# Sequence variants of a minibinder against a PqqD family protein

Target, PqqD family protein: MTPLRNYEHELNESKLIDVLVPKFKNEFLRDFLVPRSRSPYIKANLDEFGSETWLLMNGENKVELIADKLNEKFGDRIQPVLGRLTTFLTQLYKNGFISFKEIERK

Starting minibinder: SNNDDEVRVPFGGVSSDNPAAALLFALYGRLNRMVEEGKATRAERMAVITRILRVYAASSDPALRELGRRRLREIAAQ

Modelled complex:
């Protein structure tokens, strides 16, 4: 499985990733439910492990390779890396943050 | 935090340190899916919209509070 980011991101003050999640895809809902003075995005603040993972999800790295790279960078701090990564990717997929190339929807 | 436009997503799951932001994130997601799938009735969509607006009306952010109260009045007047 090869994860792919669905949203843009930026670095925050702590040098970690904020994922820019549109509040609404539908323009009518956006106009009805988002004040003009407010952002059309929610910032999803990732932690250190999530931030590194996000950057590796460029559509070129299989999950196993991502786990290997995380293990190389963080060692004992991120164990058990495959289980934690799998849980994280499942949550990101369920919330629309990522796609998998093998699942065709992108 | 008073920032309803941010949520924390730790490597093991979603944090609840700002319950209102987490709830809005979930409600926005639910409404987007209802519109995408096209199976929800107008009443079901309005129920989710109303929940969002009630969270707004209780917000400490004046822009959300004003919008929430105004939209709820508009809906009640129909």
């Amino acid at each position: 499985m090869t994860p792919l980011r669905n949203y843009e991101h930026e670095l925050n003050e702590s040098k970690l990733i904020d994922v820019l999640v549109p509040k609404f895809k539908n323009e009518f809902l956006r106009d009805f439910l988002v004040p003009r003075s407010r952002s059309p995005y929610i910032k999803a603040n990732l932690d250190e492990f999530g931030s590194e993972t996000w950057l590796l999800m460029n559509g070129e790295n299989k999950v196993e390779l991502i786990a290997d790279k995380l293990n190389e960078k963080f060692g004992d701090r991120i164990q058990p890396v495959l289980g934690r990564l799998t849980t994280f990717l499942t949550q990101l997929y369920k919330n629309g943050f990522i796609s998998f190339k093998e699942i065709e929807r992108k | 935090s008073n920032n309803d436009d941010e949520v924390r997503v730790p490597f093991g799951g979603v944090s609840s340190d700002n319950p209102a932001a987490a709830l809005l994130f979930a409600l926005y997601g639910r409404l987007n899916r209802m519109v995408e799938e096209g199976k929800a009735t107008r009443a079901e969509r309005m129920a989710v919209i109303t929940r969002i607006l009630r969270v707004y009306a209780a917000s400490s952010d004046p822009a959300l509070r004003e919008l929430g109260r105004r939209r709820l009045r508009e809906i009640a007047a129909q």

All structures and binding outcomes described here were predicted computationally, and none was measured.

## 1. Arginine 8 to tryptophan

Swapping the binder's arginine 8 to tryptophan gave a design that ranked far worse than the starting sequence. Arg8, in the first strand, had only grazed the target's Asn45, yet with Trp8 the binder could not be placed reliably. So slight a contact did not explain the drop, although a bulky ring may have disturbed the strand's pairing with the target.

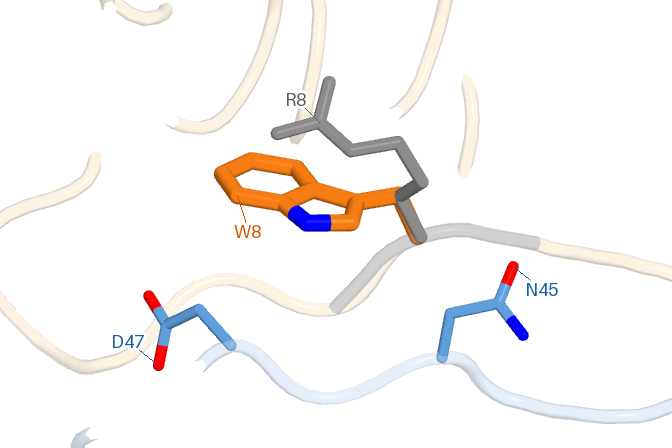
Arginine 8 to tryptophan, with the old side chain in gray, the new one in orange and target residues Asn45 and Asp47 in blue. Only one of the repeated predictions is pictured each time, with dashes for its possible hydrogen bonds; only those that persist from model to model count as bonds in the text.

## 2. Aspartate 61 to serine

The swap of aspartate 61 to serine also ranked far worse. From a binder loop, Asp61 had formed a salt bridge with the target's Arg38, whereas the variant yielded no dependable pose. A short, neutral serine cannot replace that charge pairing, which probably helped to anchor the loop.

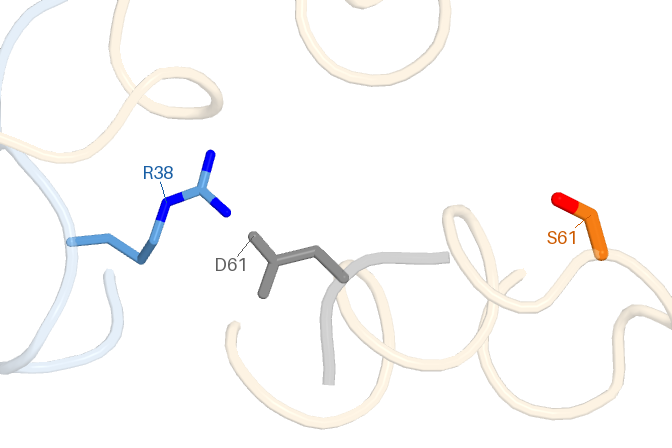
Aspartate 61 to serine near target Arg38, with the variant superimposed on the earlier design's pose.

## 3. Isoleucine 52 to tyrosine

Changing isoleucine 52 to tyrosine, in the binder's second helix, made the design rank worse. Tyr52 kept the isoleucine's contact with target Leu33 and also reached target Phe24. Elsewhere, binder Ile75 met target Phe32, while binder Leu31 parted from target Leu29. The larger, more polar ring may have unsettled this hydrophobic patch despite the added contacts.

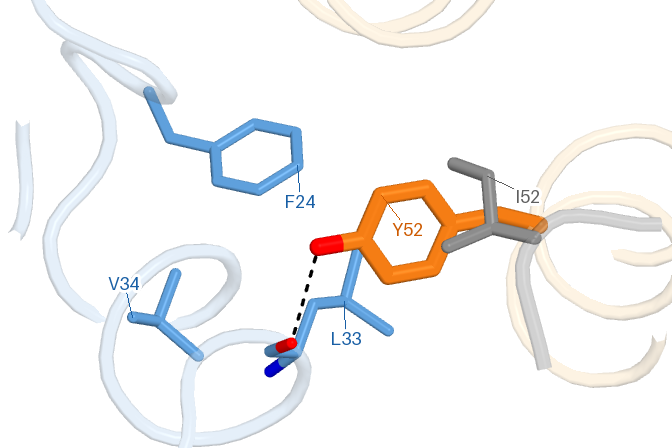
Isoleucine 52 to tyrosine, with target Phe24, Leu33 and Val34.

## 4. Leucine 64 to tyrosine

With leucine 64 changed to tyrosine, the design ranked better and became the parent sequence. Leu64, in the third helix, had rested against the target's Pro35 and Arg38. Tyr64 preserved that packing and added a hydrogen bond to target Lys23. Tyrosine plausibly suited the site because its ring offered a packing surface while its hydroxyl could reach a polar partner.

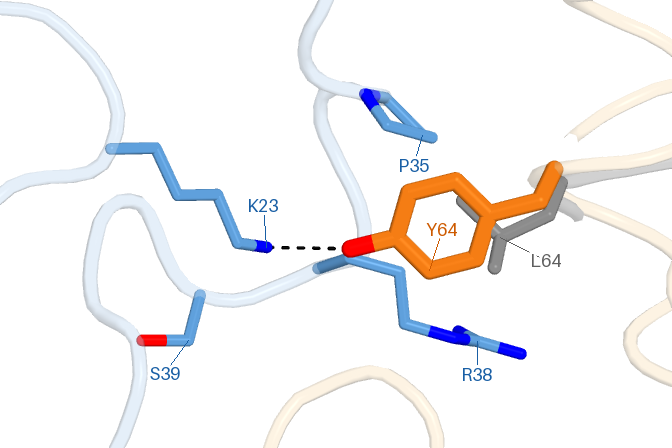
Leucine 64 to tyrosine among target Lys23, Pro35, Arg38 and Ser39.

## 5. Leucine 53 to methionine

The leucine 53 to methionine variant ranked worse than the new parent sequence. Either side chain touched target Leu33 from the second helix, but with Met53 the binder's Ile52 and Tyr56 no longer packed against that residue. The longer, more flexible methionine apparently loosened the fit of its neighbors.

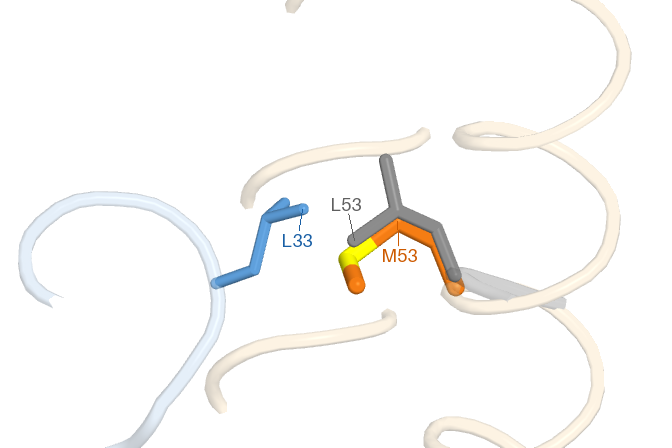
Leucine 53 to methionine beside target Leu33.

## 6. Proline 10 to glycine

Swapping proline 10 to glycine produced a design that ranked better, and the change was carried forward. Pro10, in the loop after the first strand, had brushed the target's Asp47 and Phe88, and Gly10 made similarly faint contact with these and with Gln91.

The larger changes lay on either side. Binder Val9 gained packing against target Ala44 and a main-chain hydrogen bond with target Asp47, while the backbone of binder Phe11 gave up its bond to Asp47. Glycine's flexibility may have let the strand pair further along the target.

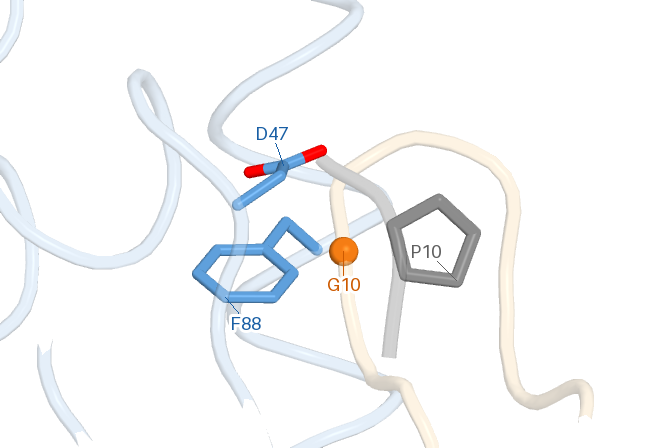
Proline 10 to glycine, with target Asp47 and Phe88.

## 7. Alanine 63 to tyrosine

The ranking was essentially unchanged by swapping alanine 63 to tyrosine, so alanine stayed. Ala63, in the third helix, already lay against the target's Pro35 and Arg38, and Tyr63 extended the contact to Ser37. The site seemed to have room for a ring without rewarding it.

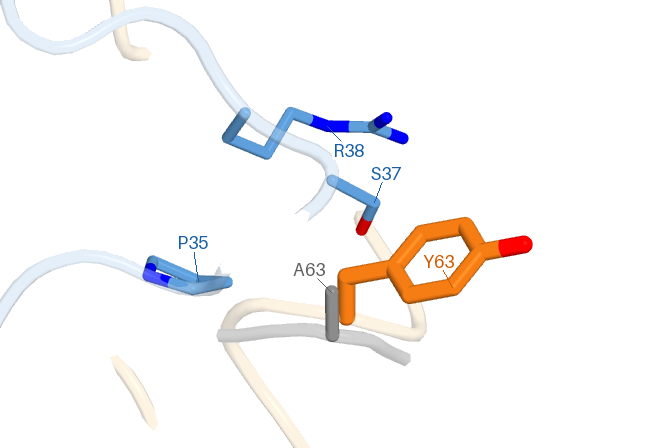
Alanine 63 to tyrosine alongside target Pro35, Ser37 and Arg38.

## 8. Isoleucine 75 to leucine

In this round, isoleucine 75 to leucine ranked about level with the parent sequence and was not kept. Neither side chain made persistent contact with the target from this third-helix position, consistent with a neutral exchange of similar hydrophobic residues.

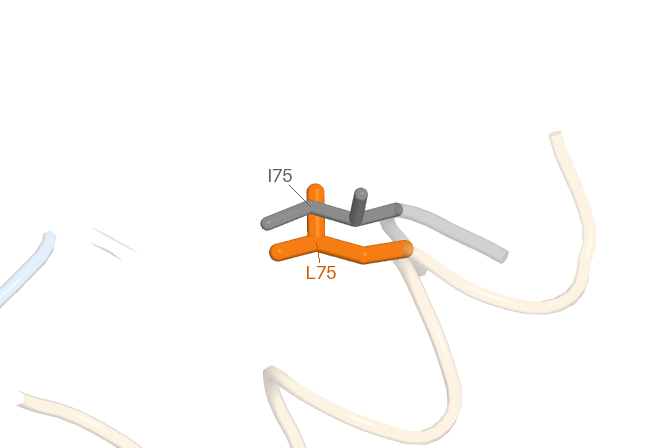
Isoleucine 75 to leucine, with no target residue near enough to be drawn.

## 9. Arginine 8 to glutamate

Changing arginine 8 to glutamate left the ranking about the same, and arginine was retained. Like Arg8, Glu8 only skimmed target Asn45. Because charge reversal was tolerated, the drop in round 1 more likely reflected tryptophan's bulk or aromatic character than the lost positive charge, although the parent sequences differed.

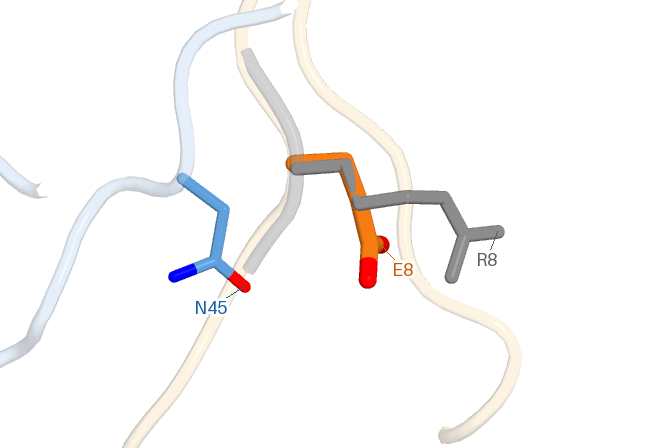
Arginine 8 to glutamate near target Asn45.

## 10. Valine 7 to tryptophan

The design ranked worse after a swap of valine 7 to tryptophan. Trp7 preserved the first strand's main-chain hydrogen bonds with target Lys43 and Asn45 but lost valine's packing against Ala44. Binder Phe25 also separated from target Asn95 and Phe97, while binder Phe11 regained a backbone bond to target Asp47 and contact with Gly50. The indole was probably too large for the space that valine filled.

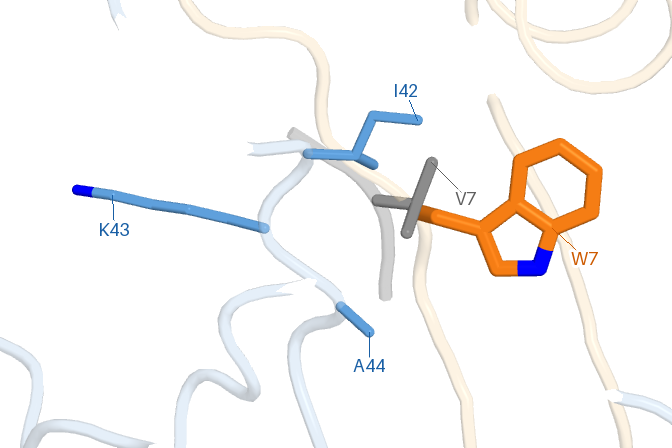
Valine 7 to tryptophan, with target Ile42, Lys43 and Ala44.

## 11. Arginine 71 to methionine

Arginine 71 to methionine ranked far worse than the parent sequence. Arg71, in the third helix, had lain against target Phe32 and hydrogen-bonded to its backbone. Met71, whose side chain cannot donate such a bond, met target Phe24 instead, and the binder shifted.

Binder Val9, Phe25 and Tyr28 lost contact with target Ala44, Asn95 and Ile42, respectively, and new contacts from binder Asp5 and Phe11 did not compensate. Arg71 thus appeared to help set the orientation of the whole binder.

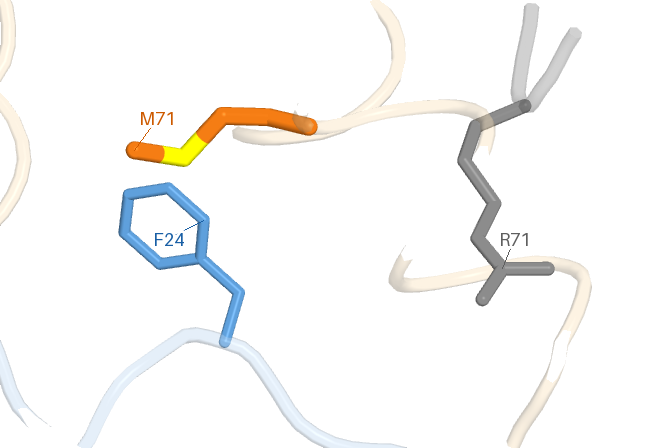
Arginine 71 to methionine near target Phe24, with the old binder superimposed on the new pose.

## 12. Isoleucine 52 to valine

Shortening isoleucine 52 to valine made no clear difference to the ranking, and the parent sequence stood. Val52 still reached target Leu33. Binder Leu31 moved from target Leu29 to Phe24, while binder Ile49 and Val35 picked up target Leu29 and Asn26, respectively. This patch seemed to accommodate a smaller aliphatic residue more readily than the tyrosine of round 3.

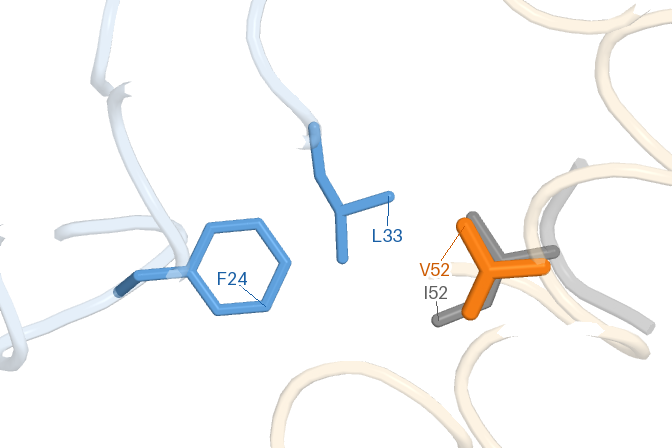
Isoleucine 52 to valine beside target Phe24 and Leu33.

## 13. Glutamate 36 to aspartate

The glutamate 36 to aspartate variant ranked on a par with the parent sequence and was not adopted. Both acids formed a salt bridge from the first helix to target Lys25, whose flexible side chain presumably made up for aspartate's shorter reach.

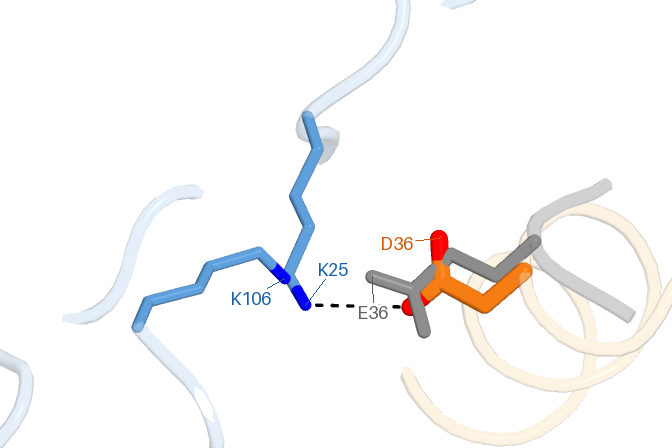
Glutamate 36 to aspartate, with target Lys25 and Lys106.

## 14. Glycine 10 to methionine

When glycine 10 was swapped to methionine, the design ranked worse. Met10 packed against target Asp47, which glycine had hardly touched, but the main-chain bond from binder Val9 to Asp47 gave way to the earlier one from binder Phe11. This partial reversal of round 6 suggested that backbone freedom mattered more here than side-chain contact.

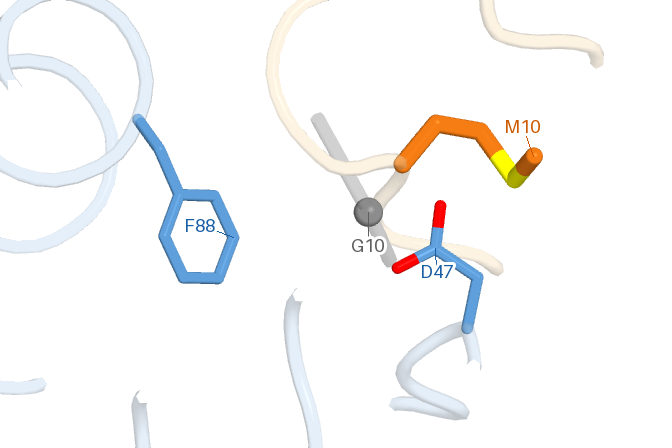
Glycine 10 to methionine near target Asp47 and Phe88.

## 15. Valine 7 to threonine

Valine 7 to threonine ranked worse as well. Thr7 retained both the main-chain bonds to target Lys43 and Asn45 and the packing against Ala44, so its own contacts did not explain the result. As in round 10, binder Phe25 lost target Asn95, and binder Phe11 regained target Asp47 and Gly50. Since threonine resembles valine in shape, its hydroxyl may have been unfavorable in a nonpolar spot.

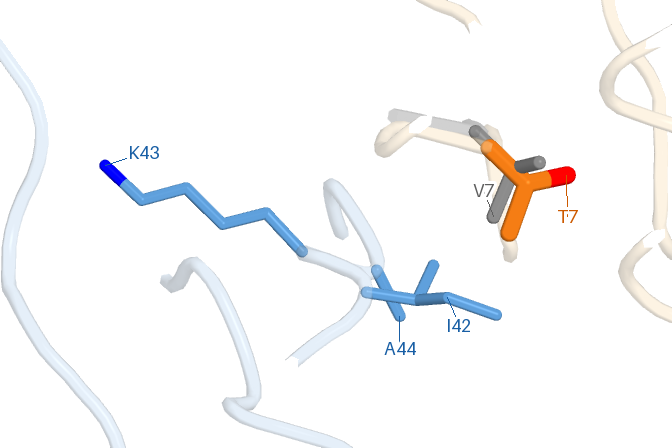
Valine 7 to threonine alongside target Ile42, Lys43 and Ala44.

## 16. Phenylalanine 11 to glutamate

The swap of phenylalanine 11 to glutamate ranked better and was kept. From its loop, Phe11 had nestled against the target's Phe49, Ile78, Arg84, Leu85 and Phe88. Glu11 touched only Arg84 and Phe88 but formed a salt bridge with the arginine. Binder Val9 gained target Phe97 while losing its Ala44 contact and its main-chain bond to Asp47, so that bond was apparently dispensable in this setting. The charge pairing may have outweighed the lost hydrophobic contact.

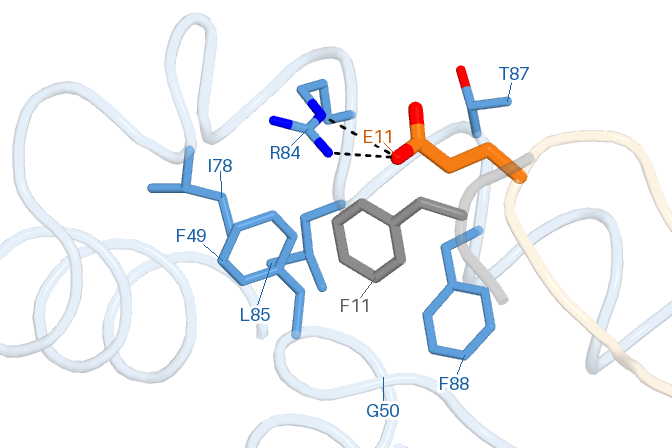
Phenylalanine 11 to glutamate among target Phe49, Gly50, Ile78, Arg84, Leu85, Thr87 and Phe88.

## Final design

The best design overall combined leucine 64 to tyrosine, proline 10 to glycine and phenylalanine 11 to glutamate. It ranked far better than the starting sequence, and its interface was predicted with confidence.

Final sequence: SNNDDEVRVGEGGVSSDNPAAALLFALYGRLNRMVEEGKATRAERMAVITRILRVYAASSDPAYRELGRRRLREIAAQ

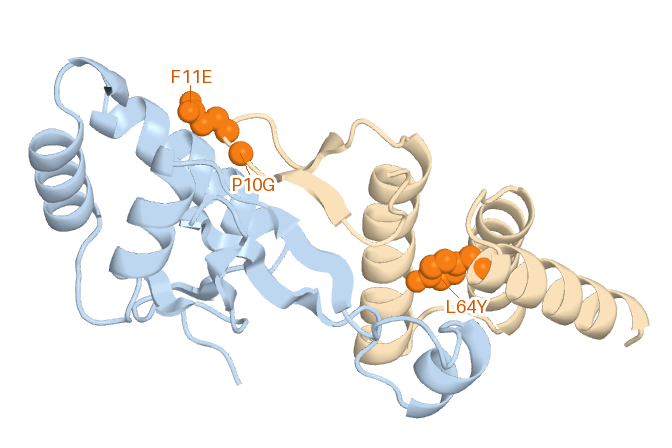
The whole final complex, with the target in pale blue, the binder in pale orange and side chains that differ from the start as orange spheres.

## What the predictions favored for this target

The predictions favored a binder strand paired with the backbone of target Lys43 and Asn45 through binder Asp5, Val7 and Val9. A compact, nonpolar valine was preferred at position 7, a flexible glycine at 10, and a glutamate at 11 facing target Arg84.

On the helices, binder Ile49, Ile52, Leu53, Tyr56 and Leu67 formed a hydrophobic cluster around target Leu33, while the rings of binder Phe25 and Tyr28 covered target Ile42. Of these positions, only 52 and 53 were varied, and branched aliphatic side chains fared best at both. Around this core, the favored polar contacts joined binder Asp61 to target Arg38, binder Tyr64 to target Lys23 and binder Arg71 to the backbone of target Phe32. Either acid served at binder position 36, opposite target Lys25.

The predictions most strongly disfavored losing the polar contacts of Asp61 or Arg71 and placing tryptophan at binder position 8. They also weighed against tryptophan or threonine at 7, methionine at 10 or 53, and tyrosine at 52. Extra contact from a larger side chain was not enough on its own, and the improvements instead accompanied a freer loop or a well-placed polar partner.